The target was an antibiotic biosynthesis monooxygenase from Gammaproteobacteria, or possibly one domain of it. The binding site lay mainly on helices rich in charged residues, with neighbouring strands contributing a hydrophobic edge.

The target sequence was: MYAVIFKAVIADLDSSYYETASQLRSRAMELYGCSSIESYQEGDREISISYWRDEEQIVKWKRDQVHLKAQRKGCEKWYRSYQVEVVKLVKQYEQGVLD

The binder was an antibody Fv with this starting sequence: VH: EVQLVQSGAEVKKPGESLKISCKGSGYTFTFGDIGWVRQMPGKGLEWMGMITDFFSKTYYSEKFKVQVTISADKSISTAYLQWSSLKASDTAMYYCARDSVRNPGALLYWGQGTLVTVSS VL: DIVMTQTPLSLSVTPGQPASISCRSSQSSSDDDSNAFVHWYLQKPGQSPQLLIYEESNRASGVPDRFSGSGSGTDFTLKISRVEAEDVGVYYCMQNSLLTDTFGQGTKVEIK

A model of the two together, with the target as the first chain:
Amino acid sequence: MYAVIFKAVIADLDSSYYETASQLRSRAMELYGCSSIESYQEGDREISISYWRDEEQIVKWKRDQVHLKAQRKGCEKWYRSYQVEVVKLVKQYEQGVLD
Amino acid sequence: EVQLVQSGAEVKKPGESLKISCKGSGYTFTFGDIGWVRQMPGKGLEWMGMITDFFSKTYYSEKFKVQVTISADKSISTAYLQWSSLKASDTAMYYCARDSVRNPGALLYWGQGTLVTVSS
Amino acid sequence: DIVMTQTPLSLSVTPGQPASISCRSSQSSSDDDSNAFVHWYLQKPGQSPQLLIYEESNRASGVPDRFSGSGSGTDFTLKISRVEAEDVGVYYCMQNSLLTDTFGQGTKVEIK
């Protein structure tokens, strides 16, 4: 299991941002095997964490046209800067019910 | 400025091994997938395969996947194309090429090419 | 693997006249993933290839506006509105797959 951690400093989120983010979530999960996506925003900072069982699916997702068009928009308008980290999940446990 | 500098021309005999290189010069740790492209004398371009930046995974066209090995040493920003046993039909120009983070899959940067001549 | 078929394979043009190059993908209709982009390259005589058009229709930096690309699905076109002497060379389309890429056979453009 892998996690892809996207961290960004927000510049200007226009009206299309949230609709695009919703579309990307659906594509990653339905077409590319992303297990889950969690996104958080505090002030001008955003973190998005996606979970993947297969690293090849991450490679395919990187080449998705809708994803690539959104990345271009992000580089040009939405984000002042961003960072992507890819990590291997070593251990996970839960306490309580996560809804 | 991103540049790709390839190793020099090679003259080899059939059955010999060969490893050619493609050194990227860049400022910060800029990732991009590195592809290899063959051009036989008087022929068109053929995509051979690539090595990815995140996982260093290799993907090959079906034609080349058992004929060559693609590898990289990220510590010196260098990708490699390698044959264990050259054939005369491997005589060609070999280019490395790289995309960019902004335009994945579009080969924006090209090396100068390495001419490999394999003859008896 | 995808096969990219270019037409024509050779083109001889009077300077100032338009040129059009077609590229067709063998990719199954519709499946998937029509998520793959097509790019265009020019290899001038004695040079490495250079990117002209990325993602069907976007000109690479420094490419003159006489070059335009279009297409979707399986059919793609590169147009040169007025061919100039510096446009001589071999033009290639290339389609990305999700994991691999494929060049067309090339179209040689010459000046009459």

Residues are numbered sequentially along each chain, not by an antibody convention. All structures and binding outcomes described here were predicted computationally, and none was measured. Each candidate was built from and compared with the reference, the best design up to that point.

Heavy-chain D33T made predicted binding much weaker. This CDR-H1 aspartate had formed a salt bridge with target K62, which neutral threonine cannot supply. That loss was a plausible cause, although the mutant complex was modelled too uncertainly to read its contacts.

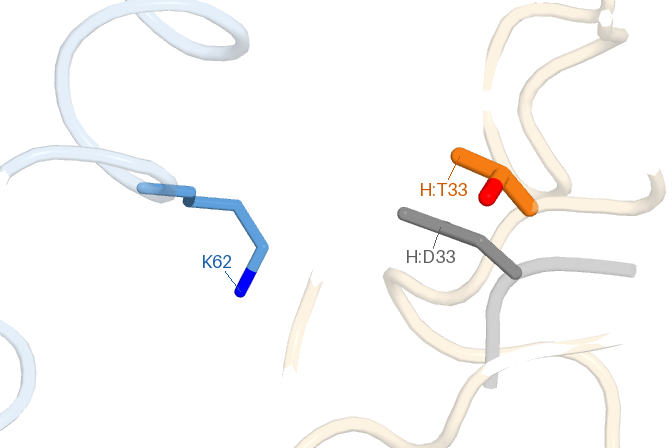
Heavy-chain D33T is shown with target K62, with the old side chain in gray, the new one in orange and the target in blue. The close-ups each come from a single predicted structure, whose polar contacts are dashed; only those that persist from model to model count as bonds in the text.

With light-chain N96R and S97G in CDR-L3, predicted binding was much stronger, and this candidate became the reference. The asparagine had only grazed target R63, whereas arginine packed against it despite their like charges, and glycine preserved the backbone hydrogen bond to it. Heavy-chain P104 also gained packing with target Q71, and light-chain Y54 with target R72. Broader packing may have outweighed the repulsion, but neither mutation could be credited alone.

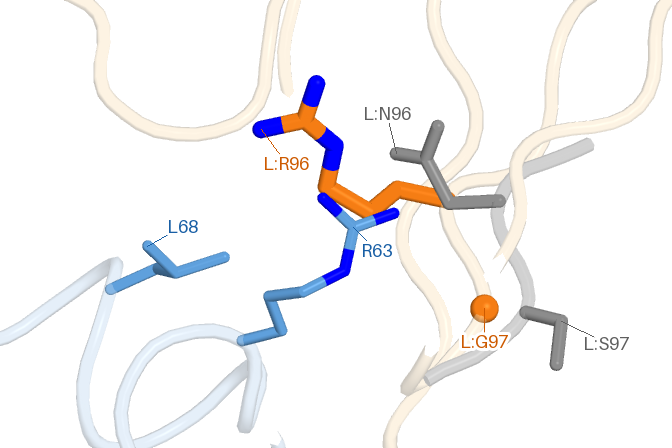
Light-chain N96R and S97G are shown with target R63 and L68.

Light-chain S34G, in CDR-L1, was expected to give a stronger binder and was carried forward. Serine had made a backbone hydrogen bond to target Q65, while glycine made no persistent contact, so the contacts did not explain the gain.

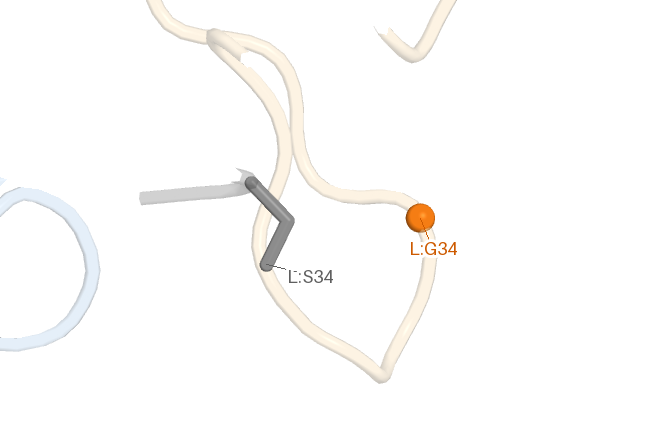
Light-chain S34G is shown with the old binder overlaid on the new pose and no target residue near enough to draw.

Heavy-chain F55V and R102S together weakened predicted binding. The CDR-H2 phenylalanine had spanned target Y2, E55, I58 and V86, of which the smaller valine reached only E55. In CDR-H3, serine merely brushed target R72 and C75, where arginine had packed against C75. Either loss of reach could have mattered.

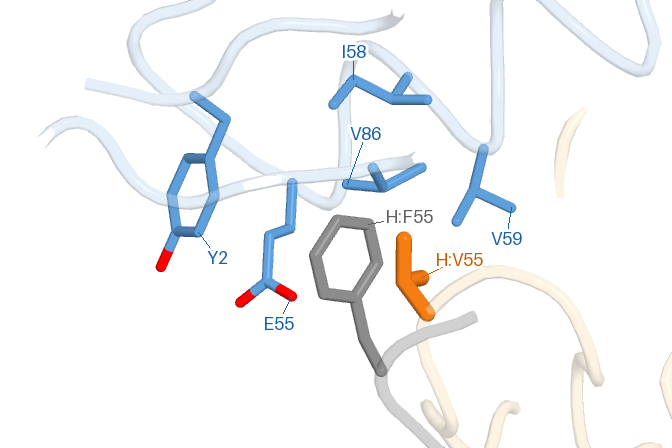
Heavy-chain F55V is shown with target Y2, E55, I58, V59 and V86.

The candidate carrying heavy-chain Y59M and light-chain L99V was expected to be a much weaker binder. Methionine retained tyrosine's contact with target V59, but valine lost leucine's packing against target E56 and K60 and only skimmed R63. Heavy-chain F55 also left target Y2, and heavy-chain K57 lost its salt bridge with target E55, suggesting a wider loosening.

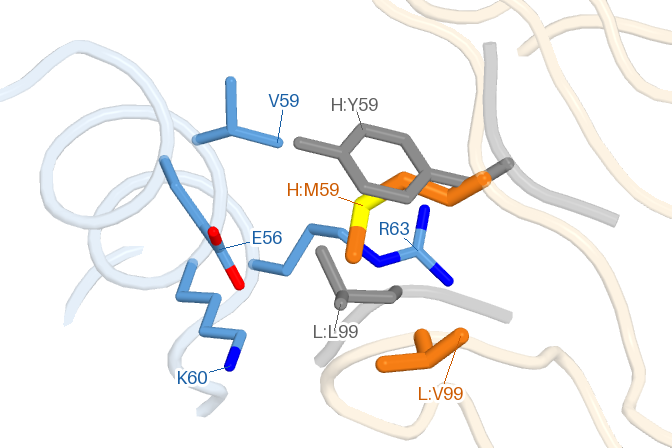
Heavy-chain Y59M and light-chain L99V are shown with target E56, V59, K60 and R63.

Heavy-chain R102K and P104Y, both in CDR-H3, left predicted binding much weaker. Lysine exchanged packing against target C75 for a backbone hydrogen bond to R72. Tyrosine kept proline's contacts with target L68 and R72 but met K69 instead of Q71. Light-chain E55 lost its packing and salt bridge with target R72, perhaps because the altered loop disturbed that arginine.

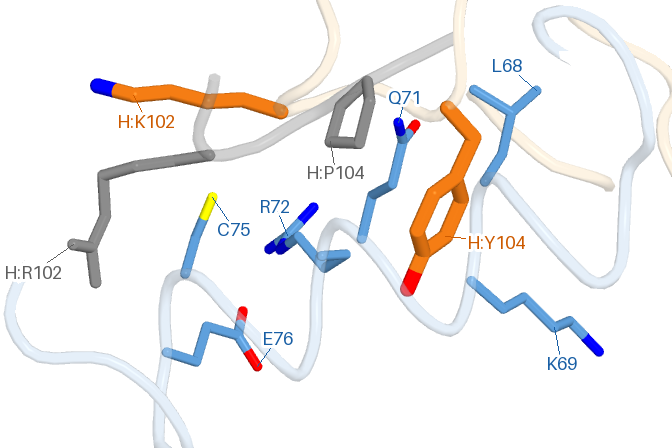
Heavy-chain R102K and P104Y are shown with target L68, K69, Q71, R72, C75 and E76.

When heavy-chain D33N was combined with light-chain N35K, predicted binding was much weaker. Neither new residue held the target, so the heavy-chain salt bridge with target K62 and the light-chain packing against target K69 disappeared. Asparagine resembles aspartate without its charge, which suggested that charge mattered at heavy-chain 33, although the added lysine could also have contributed.

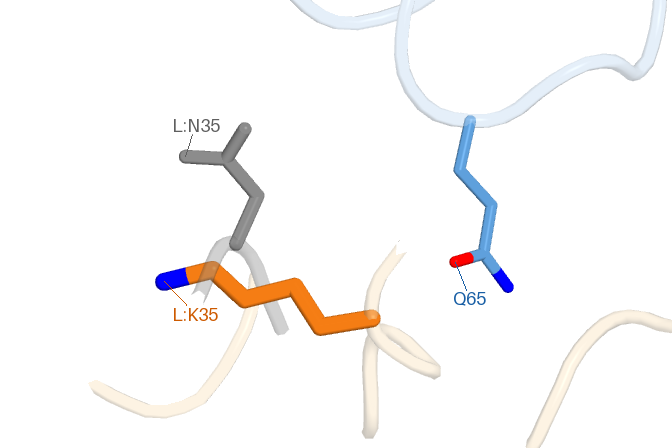
Light-chain N35K is shown with target Q65, with the old binder overlaid on the new pose.

Heavy-chain D33Y with light-chain N58D was expected to yield a much weaker binder. Tyrosine gave up the salt bridge with target K62 and scarcely reached R63, while heavy-chain T52, F55 and P104 each lost some packing. The new CDR-L2 aspartate turned a marginal contact with target R72 into a salt bridge, which apparently could not compensate.

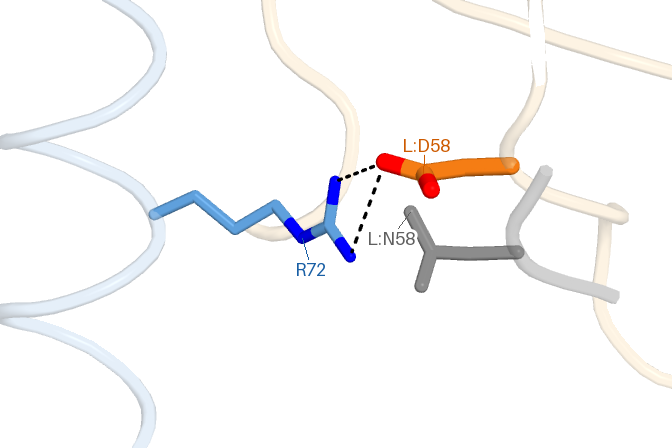
Light-chain N58D is shown with target R72.

For light-chain F37I and R96F, predicted binding was weaker. Isoleucine in CDR-L1 stayed against target Q65 but traded K69 for L68. The new CDR-L3 phenylalanine lay against target R63 and L68 without charge repulsion, yet light-chain T100 lost its backbone hydrogen bond to target R63. Relieving the repulsion thus brought no net benefit in this pairing.

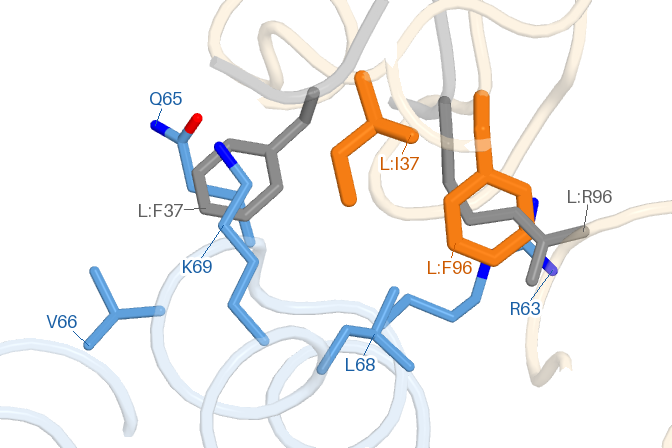
Light-chain F37I and R96F are shown with target R63, Q65, V66, L68 and K69.

Heavy-chain T58A and light-chain E56D strengthened predicted binding, and both entered the reference. Neither position contacted the target consistently before or after. Elsewhere, light-chain N35, F37 and L99 gained packing with target V66, L68 and V59, respectively, suggesting an indirect effect on how the loops sat.

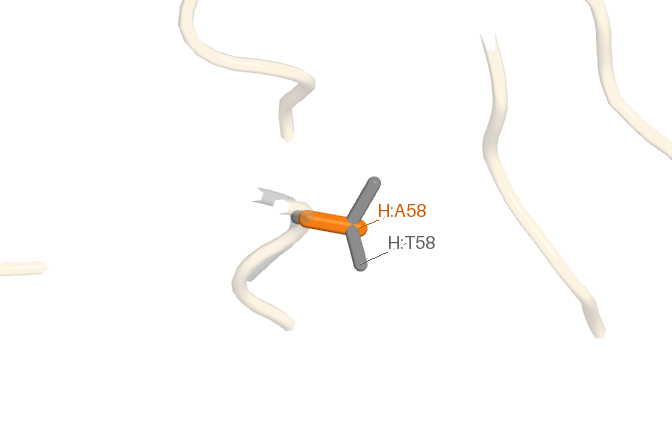
Heavy-chain T58A is shown with no target residue near enough to draw.

Light-chain L98P left predicted binding essentially unchanged and was not retained. Proline lost leucine's contact with target Y32 but kept the packing against K60 and the backbone hydrogen bond to R63. The Y32 contact therefore appeared dispensable.

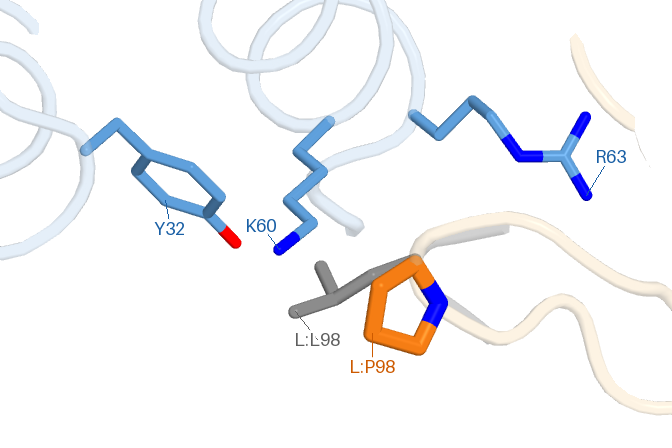
Light-chain L98P is shown with target Y32, K60 and R63.

A candidate with light-chain F37L and L99Q was expected to be a weaker binder. Leucine kept the ring's contact with target Q65 but not those with L68 and K69. Polar glutamine remained against target K60 while losing E56 and V59. Reduced nonpolar packing at either position was a likely cause.

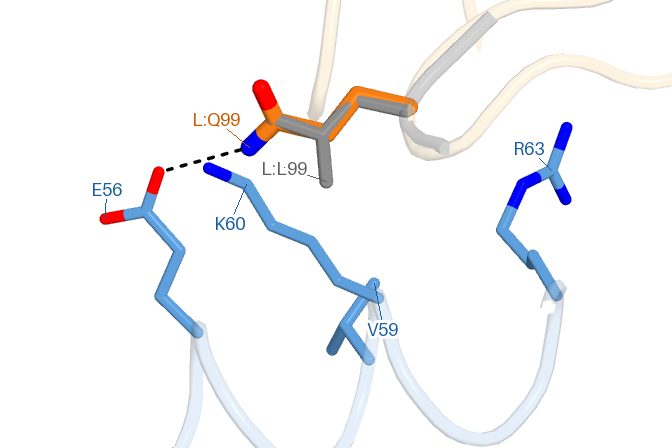
Light-chain L99Q is shown with target E56, V59, K60 and R63.

After the light-chain mutations D32Y and D101G, predicted binding was much weaker. The aspartates had formed salt bridges with target R27 and R63, respectively, and neither replacement maintained a contact. Heavy-chain D33 paired with target R63 instead, but this seemingly did not offset removing negative charge from beside a basic surface.

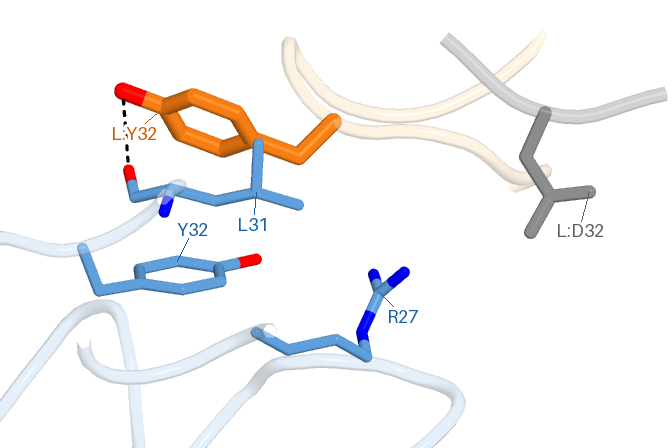
Light-chain D32Y is shown with target R27, L31 and Y32, with the old binder overlaid on the new pose.

Pairing heavy-chain F54L with light-chain G97T gave weaker predicted binding. Leucine, like phenylalanine, rested on target V86, whereas threonine lost glycine's backbone hydrogen bond to target R63. A β-branched residue may have suited this loop poorly, though the mutations were not tested separately.

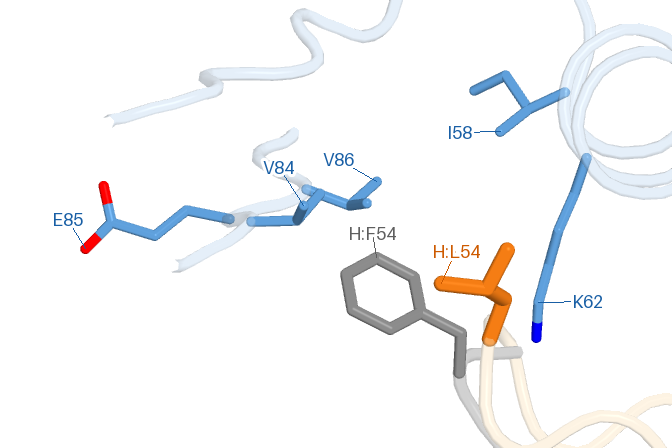
Heavy-chain F54L is shown with target I58, K62, V84, E85 and V86.

Light-chain G34T and L98P made no appreciable difference to predicted binding, and the reference stood. Proline again lost target Y32 while keeping K60 and R63, and threonine, like glycine, had no lasting target contact. This tolerance argued against a strict need for glycine at light-chain 34.

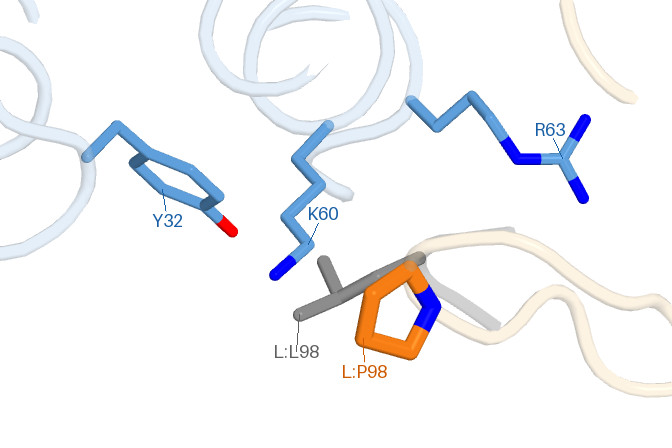
Light-chain L98P is shown with target Y32, K60 and R63.

Light-chain Y54R and E55H were expected to produce a weaker binder. Both positions still packed against target R72, but histidine lacked the CDR-L2 glutamate's salt bridge, and replacing the framework tyrosine put a positive charge beside it. Poorer charge complementarity was the likeliest explanation.

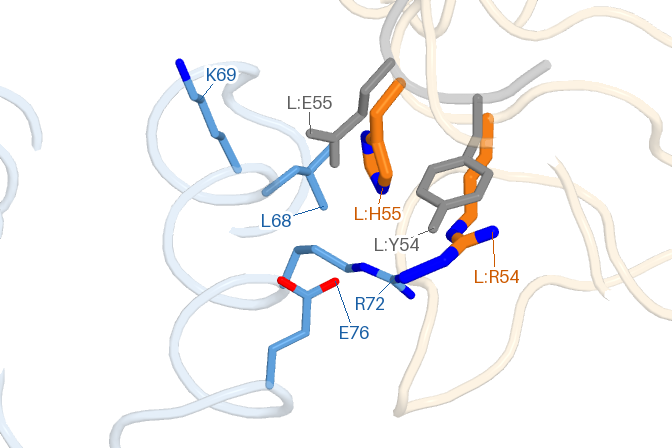
Light-chain Y54R and E55H are shown with target L68, K69, R72 and E76.

With heavy-chain N103L, predicted binding stayed about the same, and the mutation was not kept. Both the polar and the nonpolar side chain made only glancing contact with target R72. A new backbone hydrogen bond between heavy-chain V101 and target Q71 brought no evident advantage.

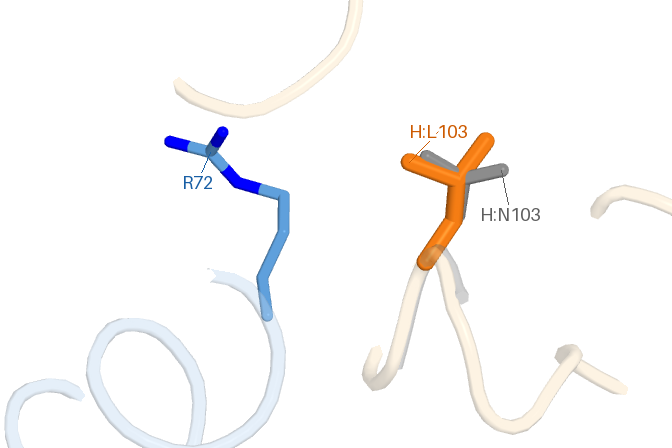
Heavy-chain N103L is shown with target R72.

The best design overall carried heavy-chain T58A and light-chain S34G, E56D, N96R and S97G. It was expected to be a much stronger binder than the starting Fv, and its interface was modelled with confidence.

Its sequence was: VH: EVQLVQSGAEVKKPGESLKISCKGSGYTFTFGDIGWVRQMPGKGLEWMGMITDFFSKAYYSEKFKVQVTISADKSISTAYLQWSSLKASDTAMYYCARDSVRNPGALLYWGQGTLVTVSS VL: DIVMTQTPLSLSVTPGQPASISCRSSQSSSDDDGNAFVHWYLQKPGQSPQLLIYEDSNRASGVPDRFSGSGSGTDFTLKISRVEAEDVGVYYCMQRGLLTDTFGQGTKVEIK

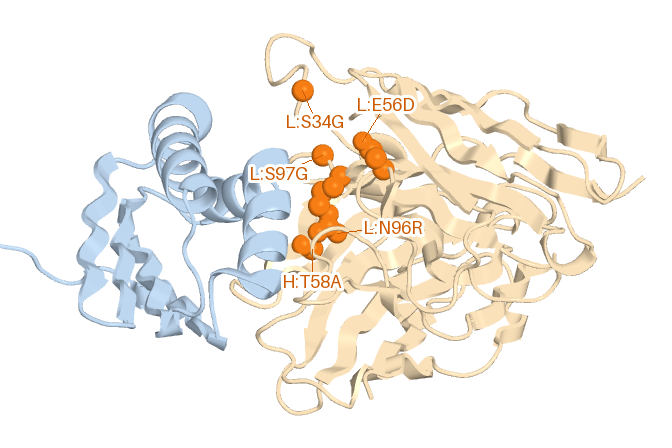
The final complex is shown with the target in pale blue, the binder in pale orange and the side chains that differ from the start as orange spheres.

Taken together, the predictions favored acidic side chains facing the target's basic ones, with light-chain D32, E55 and D101 opposite target R27, R72 and R63, respectively. They also favored aspartate at heavy-chain 33, although its salt bridge with target K62 was not among the final model's main contacts. Packing was best served by aromatic heavy-chain F54, F55 and Y59 around target V86, I58 and V59, by light-chain L99 against target V59 and K60, and by light-chain F37 and the compact heavy-chain P104 around target L68. At target R63, the preferred arrangement paired the long side chain of light-chain R96 with G97, in a loop making backbone hydrogen bonds.

Light-chain 98 and heavy-chain 103 tolerated the substitutions tried. The predictions disfavored removing the interface carboxylates, shortening the main packing side chains, enlarging light-chain G97 or heavy-chain P104, and adding positive charge beside target R72. Because most mutations were made in pairs, these preferences were firmer for groups of residues than for any single position.